# Fitting a helical minibinder to a KIB1-4 beta-propeller

The surface covered by the binder was a patch of beta strands and their adjoining loops, with aromatic and aliphatic side chains interspersed among charged ones. It belonged to the target, a KIB1-4 beta-propeller domain-containing protein from Brassicaceae. The binder was a 66-residue protein of three helices.

Target sequence: MLDKCSMTNHLVESPCGELFFIKWYTQCIHKEDEDGDLEFIHSSTKRFMVFRQDGMSKDFCYTEDIGDLCIFLSESEAFCVKTSLYPGLKPNSIYYLGPRLGSYDLASGTNSPFLYPFDLFSEF

Starting binder: SEFEEKVVEFFLELEREISKFRGKPREKQREAQVAMEQGFISIENGEKDLEEAIREIREKIEEILG

Folding the sequences together gives this model.
Amino acid sequence: MLDKCSMTNHLVESPCGELFFIKWYTQCIHKEDEDGDLEFIHSSTKRFMVFRQDGMSKDFCYTEDIGDLCIFLSESEAFCVKTSLYPGLKPNSIYYLGPRLGSYDLASGTNSPFLYPFDLFSEF
Amino acid sequence: SEFEEKVVEFFLELEREISKFRGKPREKQREAQVAMEQGFISIENGEKDLEEAIREIREKIEEILG
Repeated sequence: MLDKCSMTNHLVESPCGELFFIKWYTQCIHKEDEDGDLEFIHSSTKRFMVFRQDGMSKDFCYTEDIGDLCIFLSESEAFCVKTSLYPGLKPNSIYYLGPRLGSYDLASGTNSPFLYPFDLFSEF
Repeated sequence: SEFEEKVVEFFLELEREISKFRGKPREKQREAQVAMEQGFISIENGEKDLEEAIREIREKIEEILG
């Protein structure tokens, strides 16, 4: 089975006006069919890197801590909320929507795809 | 915005449904996974919006849990 990796970039502004740059790393999972052709198409989130813009220099600095914020991310949309406004949301996290859905804890780097609790039957 | 609120609610509701399967038999978890994957595909294809998809997922989960 052949795996492909890609990375997309996203920009999001917090409710307080902070700017975050996000690198979203995904891996395309392929497998050969009986004829040897690549047929499997499954994108799997591997990690995120989040960079906070410094208010002074305007440079983006890597962080694993965005406090009580969480980020919602898809291929085309990004937004950020304060988790205090929505009971039940996990702070310091990214919720992602793509071919697969899940959440990612920034502090630990733990990826929790919604299929992850059921990963015994994960497909490539 | 209204779109953002719908997205937030979708994830909250989905996490609630998933939590019902923590500790359940593997066969039940597999049935739930299939139901959720069908819902996710319908969103990706534009066949259903988030509210329709989560409603259908909840209905299938209820059937699975009996």

All structures and outcomes here came from computational predictions assessed at the interface, and none was measured. Each round edited the best design so far, called the incumbent.

## Round 1: V8->W

Given V8->W, the binder was predicted to bind far worse. V8, on helix 1, had nestled among target F72, F79, Y86 and L89, whereas the tryptophan variant could not be placed reliably on the target. An indole ring was probably too large for a hollow that suited valine. The edit was dropped.

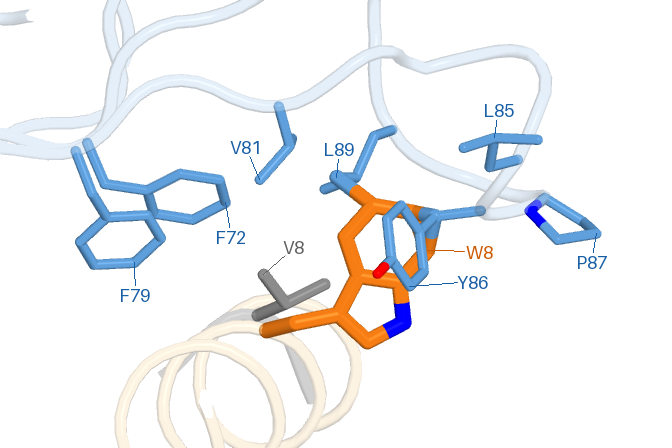
V8->W near target F72, F79, Y86 and L89, with the old side chain gray, the new one orange and target residues blue. These views use one predicted model apiece and draw its polar contacts as dashes; the discussion ignores those that don't recur across predictions.

## Round 2: F11->W + R26->V + R30->L

For F11->W + R26->V + R30->L, the computed binding verdict was neutral. On helix 1, W11 kept the phenylalanine's contacts with target F72, Y95, Y96, L97, L101 and F114 and added G102. On helix 2, V26 reached target L120, while position 30 still had no steady partner.

The binder shifted, bringing its F40 against target S74 and L97 but losing, among other contacts, the salt bridge from its E15 to target K90. Gains and losses may have cancelled, and the starting design stayed.

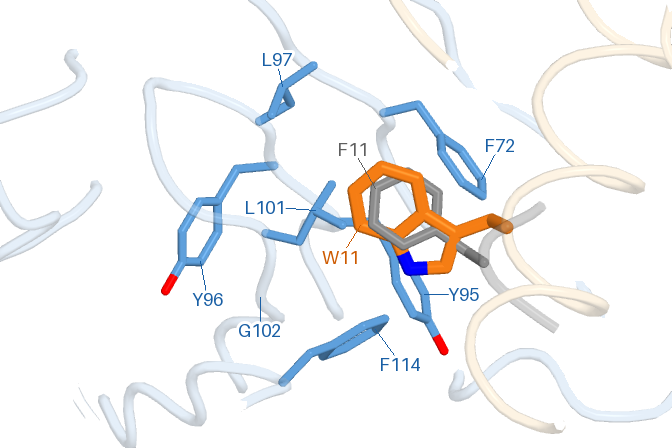
F11->W among target F72, Y95, Y96, L97, L101, G102 and F114.

## Round 3: L14->P + F21->K

As a result of L14->P + F21->K, predicted affinity fell steeply. In helix 1, L14 had rested on target F114 and F21 had grazed target F118; afterwards no dependable bound arrangement emerged. Proline lacks the amide hydrogen needed in mid-helix, making it the likelier culprit, although the lysine was not tested separately. Both edits were discarded.

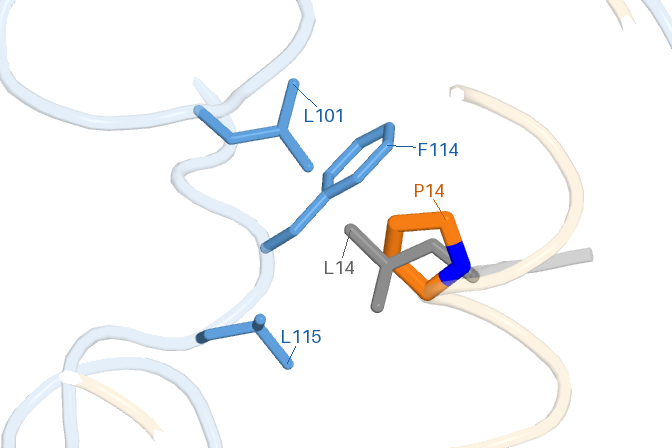
L14->P beside target L101, F114 and L115.

## Round 4: F11->K

Introducing F11->K greatly decreased the binder's modelled affinity. F11 had occupied the hydrophobic cluster around target F72, Y95 and F114, and with lysine there the binder's placement became uncertain. Removing the ring and putting a charge in nonpolar surroundings probably both carried a cost. The incumbent kept F11.

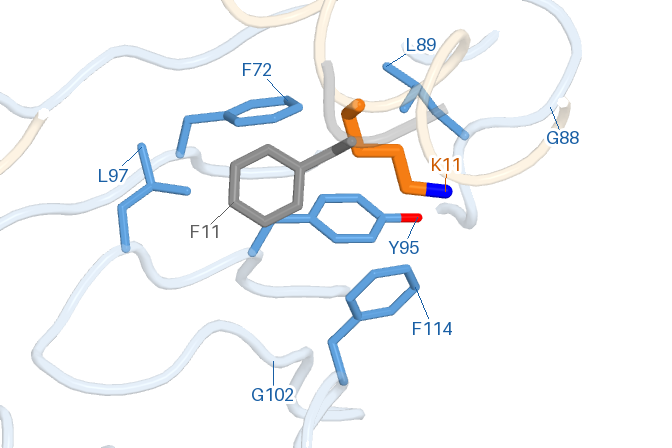
F11->K with target F72, L89, Y95, L97 and F114.

## Round 5: L12->I + E15->A

The predicted effect of L12->I + E15->A was weaker target engagement than the incumbent's. On helix 1, L12 had touched target G88 and L89, but I12 reached only L89. A15 gave up the glutamate's salt bridge to target K90 and its packing against F114, and the binder shifted. Either edit could have loosened the hold on these loops, and neither was retained.

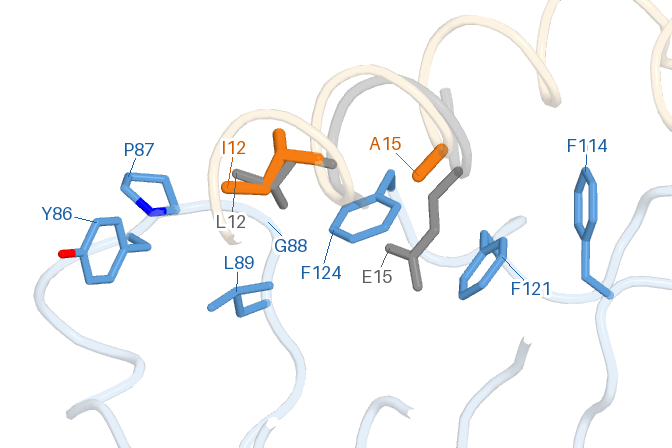
L12->I + E15->A near target G88, L89 and F114.

## Round 6: F10->M + R26->Y + Q33->F

F10->M + R26->Y + Q33->F seemed to diminish affinity in the model. On helix 1, M10 lost the phenylalanine's contact with target L101. On helix 2, Y26 found target F121, while F33 kept target L115 but lost F118. The new rings evidently did not repay what was surrendered, though no single edit could be blamed. The set was dropped.

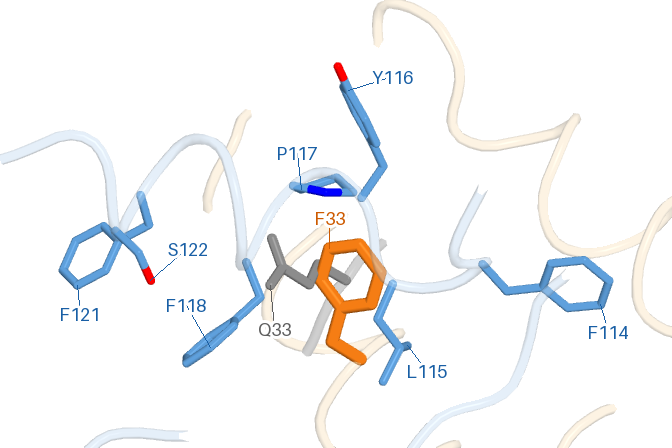
Q33->F beside target L115, Y116, P117 and F118.

## Round 7: E4->K

Given E4->K, the binder was expected to bind about as well as before. Both side chains lay against target F79 from the start of helix 1, presumably through their methylene groups. In a shifted pose, binder Q29 gained a hydrogen bond to the backbone of target Y116, while binder F10 and F40 left target L101. With no net advantage, E4 stayed.

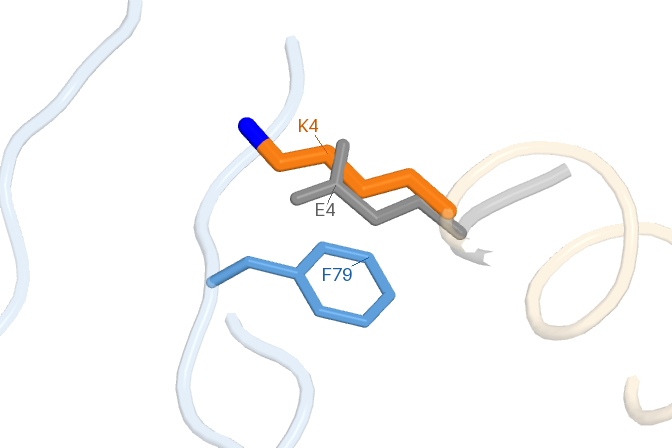
E4->K next to target F79.

## Round 8: F21->V + F40->Y

For F21->V + F40->Y, the predicted binding verdict was favorable. Where F21 of helix 1 had only brushed target F118, V21 settled against L115. On helix 2, position 40 moved from target L101 to S74 and L97, a partly polar site that plausibly suited a ring bearing a hydroxyl.

The pose shifted too, bringing binder I18 onto target L115 and binder Q33 onto target R100. The benefit could have come from either edit or their combination, and both entered the new incumbent.

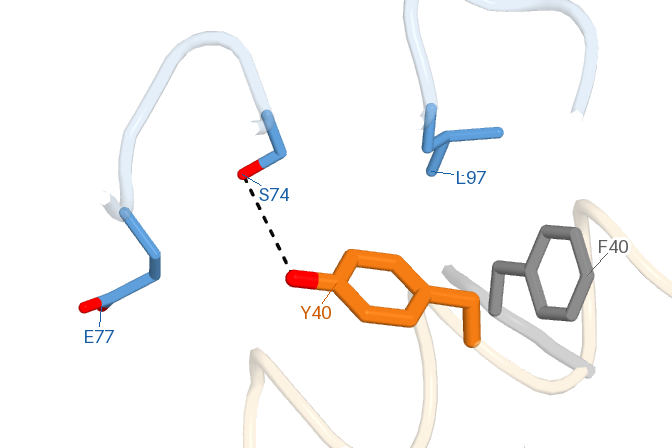
F40->Y near target S74, E77 and L97, with the old binder superimposed on the new pose.

## Round 9: M36->G

After M36->G, computed affinity held. M36, on helix 2, had only skimmed target L101 and L115, and glycine remained marginally in touch with L101. The side chain apparently contributed little in this pose. Removing it brought no gain either, so methionine was kept.

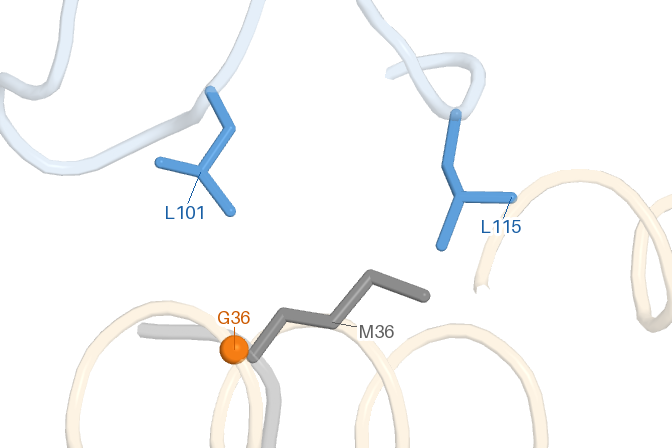
M36->G opposite target L101 and L115.

## Round 10: V7->E

Introducing V7->E sharply decreased predicted affinity. This helix 1 position still touched target F79, but binder F11 traded target L101 for L97, and binder E37 and E44 lost target L97 and E77, respectively. A carboxylate is costly to strip of water and probably suited the aromatic surface much less than valine did. The edit was rejected.

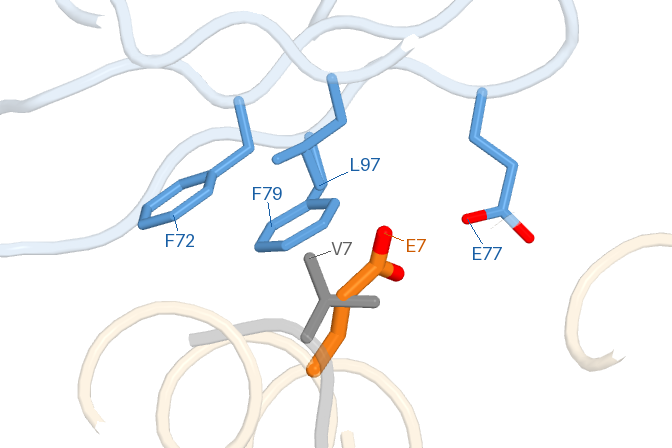
V7->E among target F72, E77, F79 and L97.

## Round 11: V7->T + E15->L

With V7->T + E15->L, modelled engagement was reduced relative to the incumbent. Binder T7 still met target F79 and L15 still met target F114, but the salt bridge to target K90 vanished. Threonine resembles valine in shape, so its polarity may have hurt, as may the missing charge at position 15. The two effects could not be separated, and the incumbent stood.

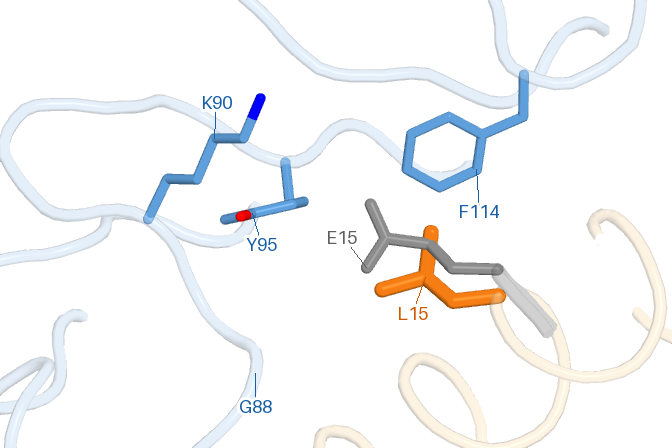
E15->L near target G88, K90, Y95 and F114.

## Round 12: F3->R + F10->L + R26->E

F3->R + F10->L + R26->E appeared to enhance predicted affinity. At the start of helix 1, R3 replaced simple packing against target E77 with a salt bridge, while position 10 had no steady contact before or after. On helix 2, position 26 moved from target Y116 to D119, placing its new negative charge near both D119 and E123.

That repulsion may have been offset as the pose shifted: binder R30 paired with target E123, and binder E5 and L14 met target Y86 and L101, respectively. Better charge pairing was a plausible explanation, but no edit was isolated. All three were carried forward.

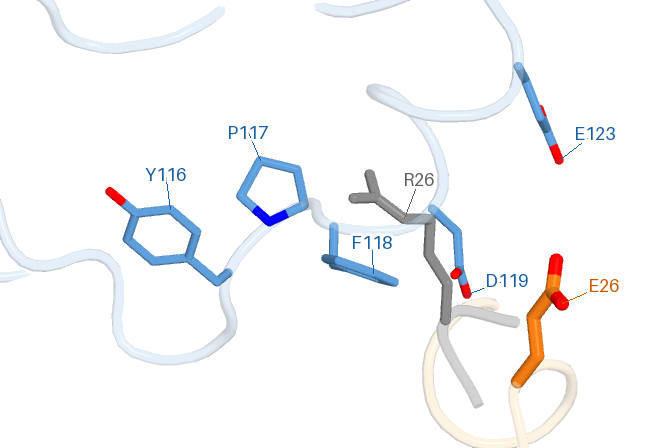
R26->E beside target Y116, F118, D119 and E123.

## Round 13: I18->A + E62->D

Given I18->A + E62->D, the binder was predicted to bind worse. A18, on helix 1, still reached target F114 and L115, though alanine offers less nonpolar surface. Position 62, on helix 3, had no steady target partner in either form. Binder R30 also lost its salt bridge to target E123. Thinner packing at position 18 was a likely cause, and the pair was dropped.

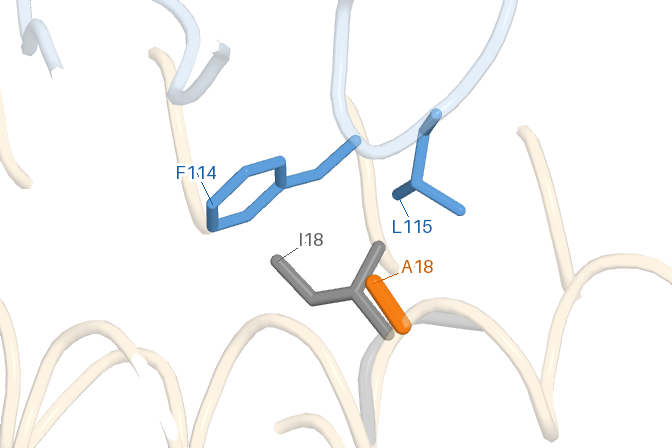
I18->A against target F114 and L115.

## Round 14: I18->A + A53->I

For I18->A + A53->I, the computed binding verdict was unfavorable. Binder A18 again kept its partners, while I53 on helix 3 lost the alanine's faint contact with target L97. Binder Y40 gained a hydrogen bond to target S74, but the bridge from binder R30 to target E123 broke again. Two setbacks sharing I18->A pointed to that edit without isolating it. The incumbent was unchanged.

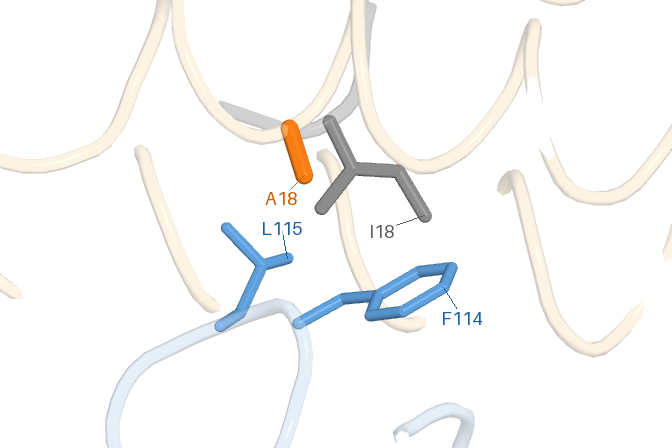
I18->A with target F114 and L115 alongside.

## Round 15: E4->R

As a result of E4->R, predicted affinity dropped greatly. Binder R4 still lay on target F79, but binder F11 lost target Y96, R30 its salt bridge to target E123, and Q33 its hydrogen bond to target R100.

Positive charge alone was an inadequate explanation, since lysine had been tolerated here in the starting design. The bulkier guanidinium group, or its position next to the binder's newly acquired R3, may have mattered. E4 was retained.

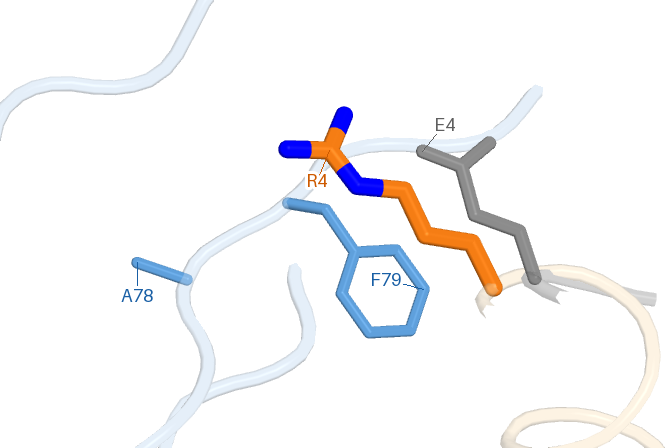
E4->R near target A78 and F79.

## Round 16: E17->M

Introducing E17->M increased the binder's computed affinity. Neither side chain at this helix 1 position made steady contact with the target, so the contacts did not explain the gain. An indirect effect on the helix or on overall charge was possible. This variant became the incumbent.

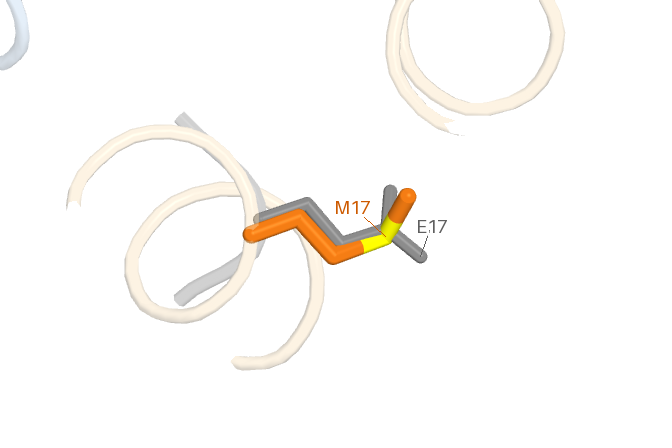
E17->M, with no target residue near enough to be drawn.

## Round 17: V8->L + L12->R

The modelled effect of V8->L + L12->R was weaker engagement than the incumbent's. On helix 1, L8 exchanged target F72 for V81, while R12 kept target L89 and hydrogen-bonded to the backbone of G88. On helix 3, L50 lost its packing against target S74 and L97 and its backbone hydrogen bond to E77. The longer side chains may have disturbed the fit farther along the interface. Neither edit was kept.

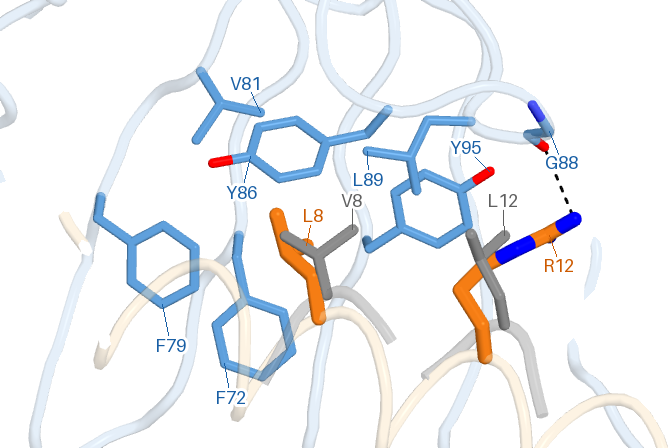
V8->L + L12->R among target F72, F79, V81, Y86, G88 and L89.

## The final design and what the target favored

The best design was the incumbent from round 16, carrying F3->R + F10->L + E17->M + F21->V + R26->E + F40->Y. It was predicted to bind far better than the start, with a confidently modelled interface.

Final binder: SEREEKVVELFLELERMISKVRGKPEEKQREAQVAMEQGYISIENGEKDLEEAIREIREKIEEILG

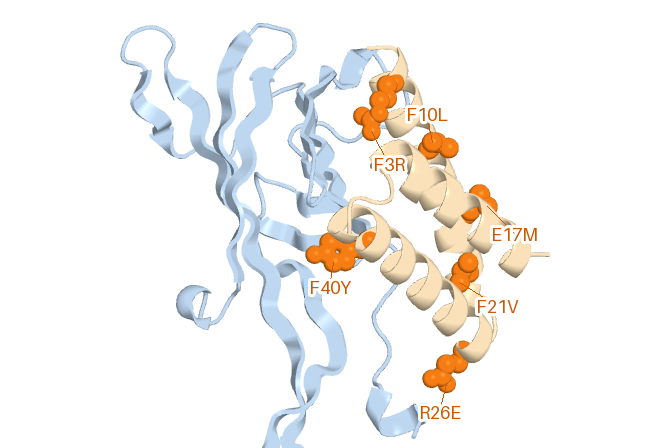
The whole final complex, with the target pale blue, the binder pale orange and side chains that differ from the start as orange spheres.

The predictions favored a closely fitted hydrophobic face on binder helix 1. It had small nonpolar side chains at positions 7 and 8 against target F79, and an aromatic ring at 11 among target F72, Y95 and F114. Leucines at 12 and 14 and a full-sized aliphatic residue at 18 extended that face to target L89, L101 and L115.

Around this core, the favored design paired binder R3 with target E77 and binder E37 with target R100, while binder R22 and Q33 hydrogen-bonded to the backbone of the target loop spanning P113 to Y116. Glutamate remained preferred at binder position 15, although its salt bridge was absent from the final model. Binder V21 and Y40, beneficial as a pair, ended on target L115 and on G98 and P99, respectively, and binder L50, I54 and I57 covered target L97.

The predictions argued most clearly against charge at binder positions 7 and 11, a bulky ring at 8, and arginine at 4 alongside R3. Combined edits also cautioned against proline within helix 1 and against trimming binder I18 to alanine.